# A minibinder against ribosomal protein L6

The target was protein L6 of the large (50S) ribosomal subunit, from a bacterium of the Parcubacteria group. Its site comprised a strand edge, nearby loops and one face of a helix, where hydrophobic side chains lay among charged ones.

Target sequence: MGRLSKKPIPIPQGVTVREEANSLVFGGPKGEKKLMRMPLADVQVQKDSIVIRAQSGERQSKMNQGTMWAHVRNAIQGVAHGYSKQLEINGIGYRAVMEGDTLVLSLGFVHPIKYKIRPDVRISVEKNVITVSGADKESVGSAAAHIREFKKAEPYKGKGIRYTNEVVRRKSGKKALAAGAG

Starting binder, 71 residues: PPDALREAADALFRRERELWKRMTPAEQRSEERTGRIIRRRVEAGEVEMTPAGRAGYERMQRIAEEVRREQ

Structure prediction before any mutation:
């Protein structure tokens, strides 16, 4: 491999990769992820790895190679191990429960609402903890943020919905989110 | 609608108004903000609101306006 390739990305056991004309489809125990191919970056699916080559030494080609490399690595991570975020809902009259595949939120004065869960994430509730998980990091983050927005907890009162002790708030030396370690 | 149904609705409204008045201004603003978020997301198809939920939201808006006028 010359300078136009990055370190191969291993395909772990349990992960499948299917090539399509304009995309790659990753499958694994935590779900599925479809990635669109980027221009100027060639994706080569090998037996046990994926190699991504820049089509040329030009700046845009090398930038797209790096971006595609990161997307493929993240897709494999996501379908193999998953991403998650945890929220806490606190306060009298504030509740979260699952009714089948629907998240039902009680938000104080207003009657309960039924939140429609995106098909690419899963939500579970245990006591006052809402866990959002899935194979797509952005989908998990977006869904968690979306739920939290209904009733953001005030810092000093604690009522509402807040992120728990998850990695998204821990930058200094701590590894993956406690909720996202998985 | 029978007089008993009207009386029950009036009693519910008075009870909810008293609950609203006991909230701090910050709590009241939080409830109004949540209501706006819910309405926007119902319009976007992301949230389903039961008939009771819609009625409750409408009552909250009416209560908030009435209390502001009293001030």
């Amino acid at each position: 491999m010359g300078r136009l390739s990055k370190k191969p990305i291993p395909i772990p056991q349990g992960v499948t990769v299917r090539e399509e004309a304009n995309s790659l489809v990753f499958g694994g125990p935590k779900g599925e992820k479809k990635l669109m191919r980027m221009p100027l970056a060639d994706v080569q699916v090998q037996k046990d790895s994926i190699v991504i080559r820049a089509q040329s030494g030009e700046r845009q080609s090398k930038m797209n190679q790096g971006t595609m490399w990161a997307h493929v690595r993240n897709a494999i991570q996501g379908v193999a191990h998953g991403y998650s975020k945890q929220l806490e809902i606190n306060g009298i009259g504030y509740r979260a429960v699952m009714e089948g595949d629907t998240l039902v939120l009680s938000l104080g004065f207003v009657h309960p609402i039924k939140y429609k869960i995106r098909p690419d994430v899963r939500i579970s509730v245990e006591k006052n903890v809402i866990t959002v998980s899935g194979a797509d990091k952005e989908s998990v983050g977006s869904a968690a943020a979306h739920i939290r927005e209904f009733k953001k907890a005030e810092p000093y009162k604690g009522k509402g919905i807040r992120y728990t002790n998850e990695v998204v708030r821990r930058k200094s030396g701590k590894k993956a989110l406690a909720a996202g370690a998985g | 609608p029978p007089d008993a149904l009207r009386e029950a609705a009036d009693a519910l409204f008075r009870r909810e108004r008293e609950l609203w008045k006991r909230m701090t201004p910050a709590e009241q603003r939080s409830e109004e903000r949540t209501g706006r978020i819910i309405r926007r997301r119902v319009e976007a198809g992301e949230v389903e609101m039961t008939p009771a939920g819609r009625a409750g939201y409408e009552r909250m808006q009416r209560i908030a306006e009435e209390v502001r006028r009293e001030q």

All structures and binding outcomes here were computed predictions, with nothing measured in an assay. Each mutant was compared with the reference, meaning the best design up to that point.

## The third helix and the strand

R59->I, in the binder's third helix, came out behind the starting design in the prediction. Neither side chain made steady contact with the target, so the contacts did not explain the result.

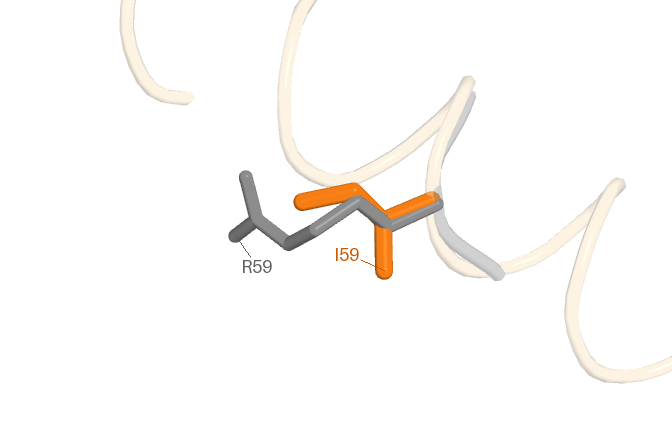
R59->I, with no target residue close enough to draw; close-ups show the old side chain in gray, the new one in orange and target residues in blue. Only one of the repeated predictions is pictured each time, with dashes for its possible hydrogen bonds; the text counts only contacts that most of the models share.

M49->F, in the binder's strand, was expected to help, and this mutant became the reference. Methionine had made no steady contact, whereas phenylalanine grazed the target's V110 and I113. Elsewhere, binder I38 gained packing against target L107, while binder T34 lost its hold on K151. The ring may have filled out the hydrophobic patch, although its direct contact was light.

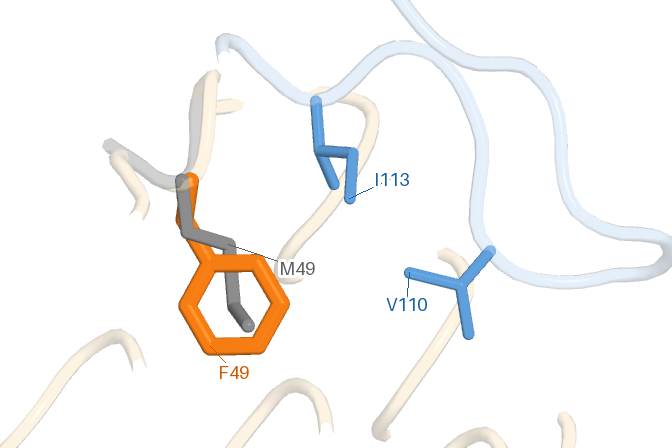
M49->F beside target V110 and I113.

## Along the second helix

R41->V fell far behind in the prediction. Arginine had hydrogen-bonded to the backbone and side chain of the target's H146, formed a salt bridge with E149, and lain against these residues and F150. The mutant had no reliable pose, plausibly because short, nonpolar valine could supply neither the reach nor the polar bonds.

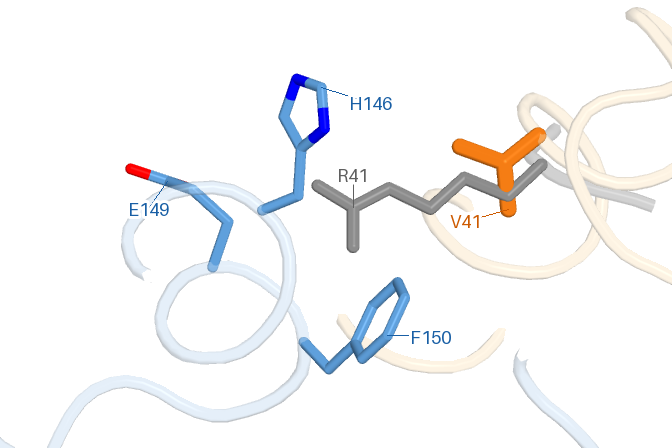
R41->V with target H146, E149 and F150.

I38->Y was expected to hurt badly. Isoleucine had nestled among the target's L107, V110, I113 and F150, and with tyrosine no trustworthy complex emerged. A large ring bearing a hydroxyl probably did not fit this hydrophobic hollow.

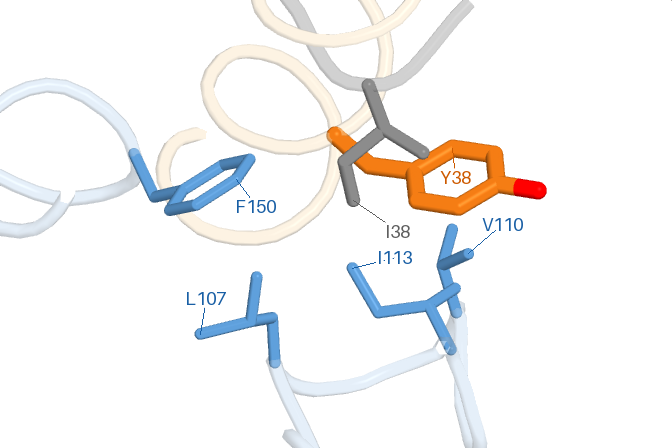
I38->Y laid onto the earlier pose, among target L107, V110, I113 and F150.

The prediction put I37->P well behind the reference. Isoleucine had rested on the target's E149 and F150, whereas the mutant's placement was uncertain. Proline lacks the amide hydrogen that a helix needs, so it may have distorted the helix as well as removing packing.

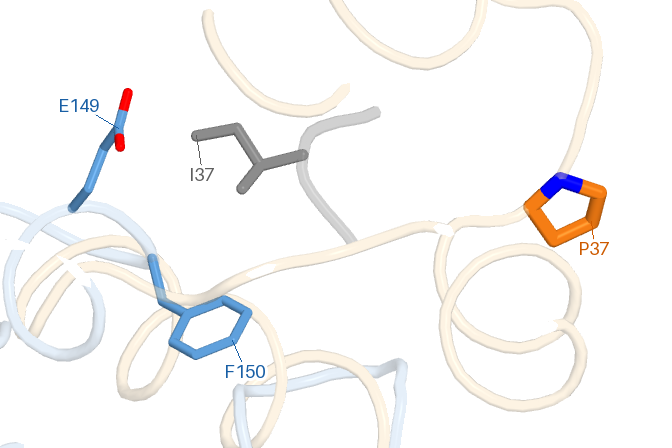
I37->P laid onto the earlier pose, near target E149 and F150.

For S30->K, too, the expected harm was large. Serine had hydrogen-bonded to the target's K151 through both side chain and backbone. Lysine left the binder without a dependable pose, perhaps because it brought a long, positive side chain up to a residue of like charge.

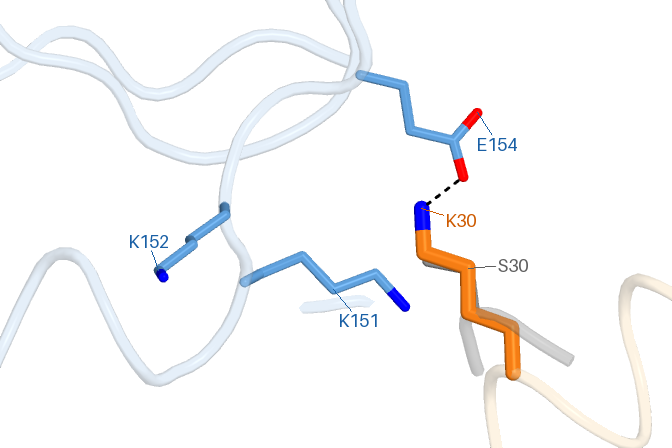
S30->K near target K151, K152 and E154.

## The loop before the strand

E46->Q came out behind in the prediction. Glutamine preserved the backbone hydrogen bond to the target's K116 but gave up glutamate's hydrogen bond and packing with H146. Binder I38 and Y57 also lost packing, though T34 regained target K151. Since the two side chains are similar in size, the carboxylate was probably the better partner for histidine.

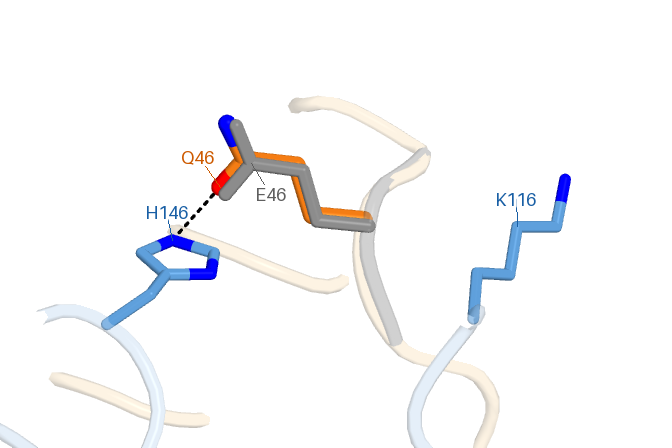
E46->Q with target K116 and H146.

G45->E was expected to do considerable harm. Glycine had only brushed the target's K116, yet the mutant could not be placed with confidence. So light a contact did not account for this; the loop may have needed backbone angles that glycine adopts most easily.

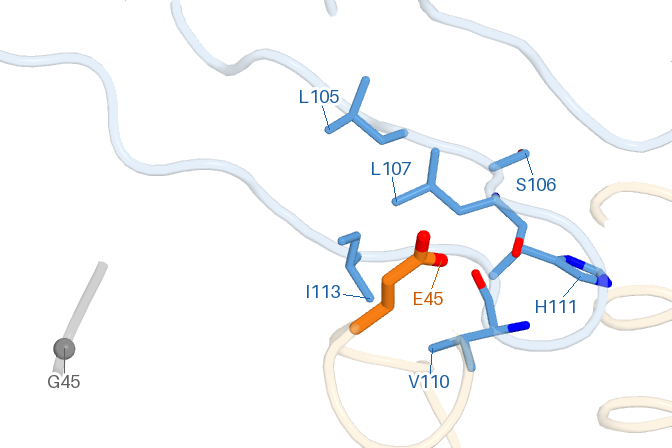
G45->E laid onto the earlier pose, with target L105, S106, L107, V110, H111 and I113.

## Around the target's strand edge

G56->S, in the third helix, came out ahead in the prediction and joined F49 in the new reference. Glycine had scarcely reached the target's F109, while serine hydrogen-bonded to the backbone of H111. Binder S30 lost its backbone bond to target K151. The small hydroxyl seemed well suited to an exposed backbone group at close range.

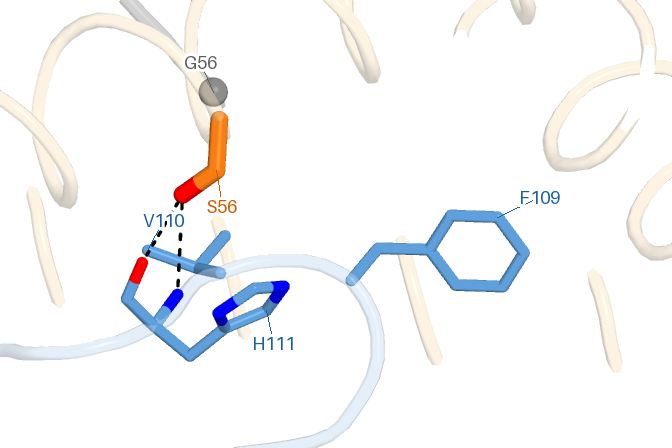
G56->S beside target F109, V110 and H111.

V47->E, in the binder's strand, trailed by a wide margin in the prediction. Valine had packed against the target's I113 and F150, but glutamate retained only F150, and neighboring binder E46 lost its backbone bond to K116. A charge on this hydrophobic surface likely disturbed the strand pairing, a cost that new hydrogen bonds from binder T34 and S56 did not offset.

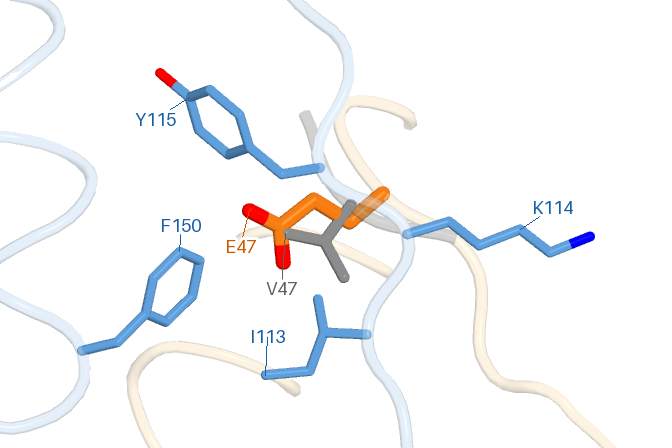
V47->E among target I113, K114, Y115 and F150.

## The second helix and its polar partners

R41->Q was expected to hurt severely. Glutamine still touched the target's F150, but the hydrogen bonds to H146 and the salt bridge to E149 vanished. Binder E31 also lost its links to target Y94 and K159. Taken with the valine mutant, this suggested that the position needed arginine's reach and charged tip, which a neutral polar group could not replace.

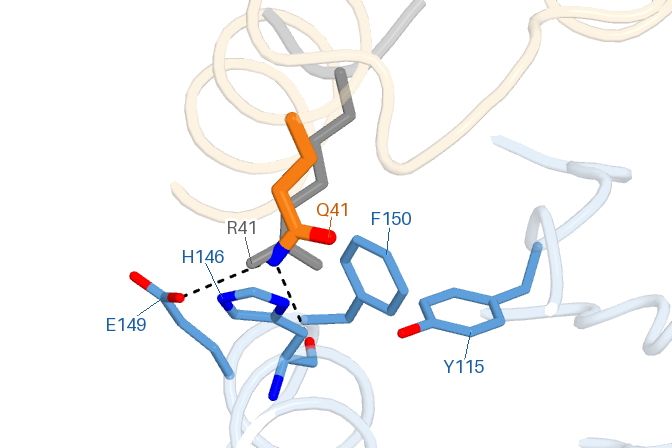
R41->Q with target Y115, H146, E149 and F150.

T34->S landed behind the reference in the prediction. Serine kept the hydrogen bond to the backbone of the target's F150 but no longer packed against L107, and binder E31 lost its salt bridge to K159. Threonine apparently did double duty, bonding through its hydroxyl and packing through its methyl group.

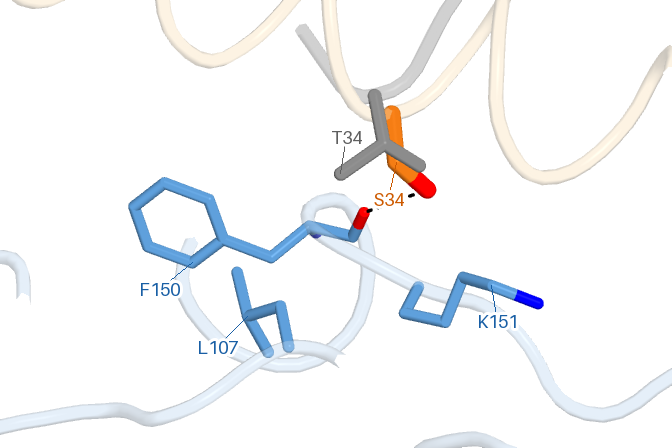
T34->S near target L107, F150 and K151.

A large setback was predicted for R33->E. Arginine had made only glancing contact with the target's E149, and glutamate made no steady contact. Reversing the charge near that acidic residue may have turned attraction into repulsion, although the contacts alone did not explain so large an effect.

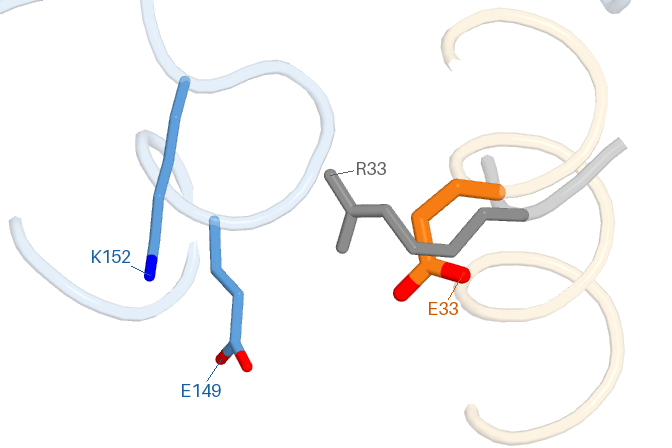
R33->E near target E149 and K152.

## The strand and the loop after it

E48->N came out far behind in the prediction. Glutamate had paired with the target's K114 backbone to backbone and also packed against it, whereas the mutant found no convincing pose. Asparagine can make the same backbone bond in principle, so the cause may have been its shorter, uncharged side chain or its weaker preference for strands.

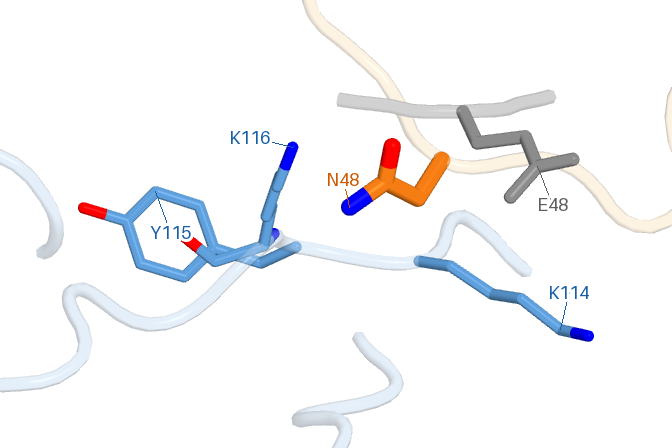
E48->N laid onto the earlier pose, beside target K114, Y115 and K116.

F49->Y was expected to hurt. In the reference, phenylalanine now packed against the target's I113, which tyrosine only skimmed, and binder E31 lost its salt bridge to K159. The added hydroxyl may have kept the ring from settling into its nonpolar surroundings.

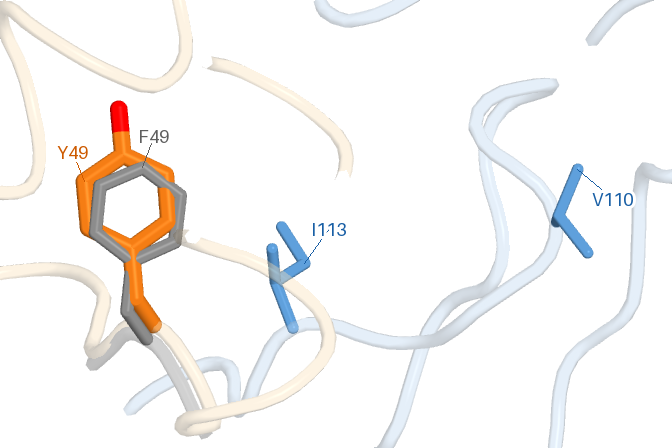
F49->Y beside target V110 and I113.

The prediction placed T50->V, just past the strand, a long way behind. Threonine had hydrogen-bonded to the backbone of the target's P112 and packed against P112 and K114. Valine instead used its own backbone to bond with H111 and P112, and leaned on P112 and I113. Meanwhile binder S56 lost its bond to H111, V47 left F150 and Y57 left V110. The hydroxyl seemed to have held the strand in a position for which the new contacts were a poor substitute.

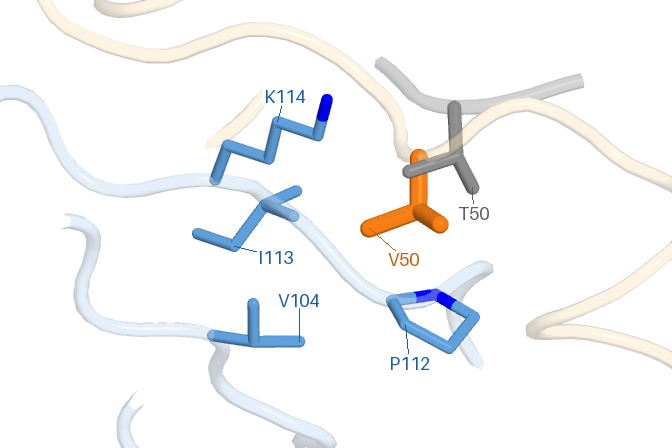
T50->V with target V104, P112, I113 and K114.

## The hydrophobic surfaces of the helices

W20->M, in the first helix, was expected to hurt greatly. Tryptophan had packed against the target's F109, while methionine made no steady contact. Binder L19 picked up contact with F109, but E31 lost it, and binder R33 came close to the like-charged target K152. The broad indole ring probably covered F109 in a way that a slender chain could not.

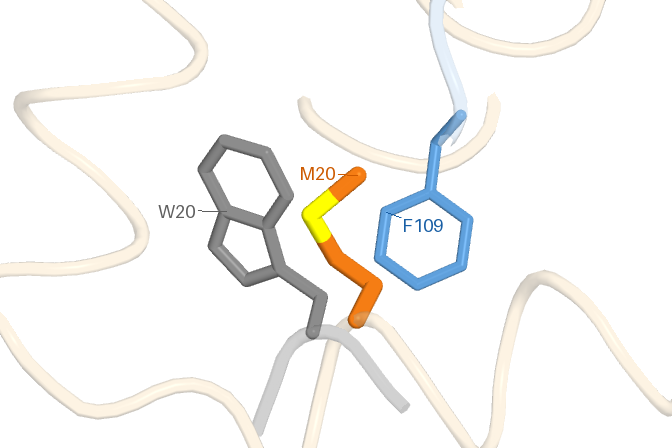
W20->M beside target F109.

I38->V came out about level in the prediction, and the reference kept isoleucine. Valine lost contact with the target's L107 but still packed against V110, I113 and F150. Set beside the tyrosine mutant, this suggested that the hollow tolerated a slightly smaller aliphatic side chain far better than a bulky aromatic one.

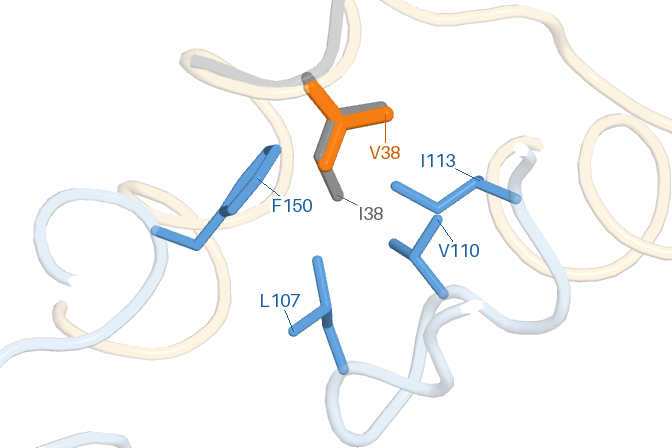
I38->V among target L107, V110, I113 and F150.

## The whole interface

The best design overall carried M49->F/G56->S. It came out far ahead of the starting design in the prediction, with a confidently modelled interface.

Final binder: PPDALREAADALFRRERELWKRMTPAEQRSEERTGRIIRRRVEAGEVEFTPAGRASYERMQRIAEEVRREQ

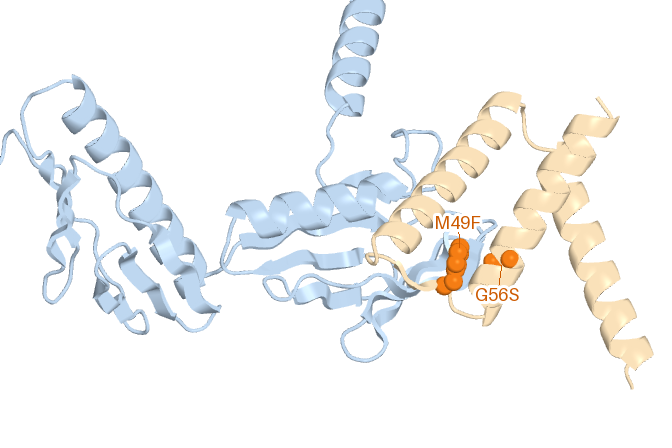
The final complex, with the target in pale blue, the binder in pale orange and the side chains that differ from the start as orange spheres.

The predictions favored a hydrophobic center on the binder: isoleucine or valine at 38, valine at 47 and phenylalanine at 49, facing the patch around the target's V110, I113 and F150. Binder I37 added packing on F150, and the large ring of W20 covered target F109.

Around this center they favored closely matched polar groups. Binder R41 reached the target's H146 and E149, E46 engaged H146, and E48 lay along K114 in the paired strand. Small hydroxyl-bearing side chains suited the remaining partners, with S30 bonding to target K151, and T34, T50 and S56 to the backbones of F150, P112 and H111, respectively.

The replacements to avoid, by these predictions, were tyrosine or a charge in the hydrophobic center, proline within the second helix, lysine facing target K151, and shorter side chains at binder positions 20, 34, 41 and 48. Binder R33, G45 and R59 were also better left in place than given the replacements tried, even though they made little or no contact with the target.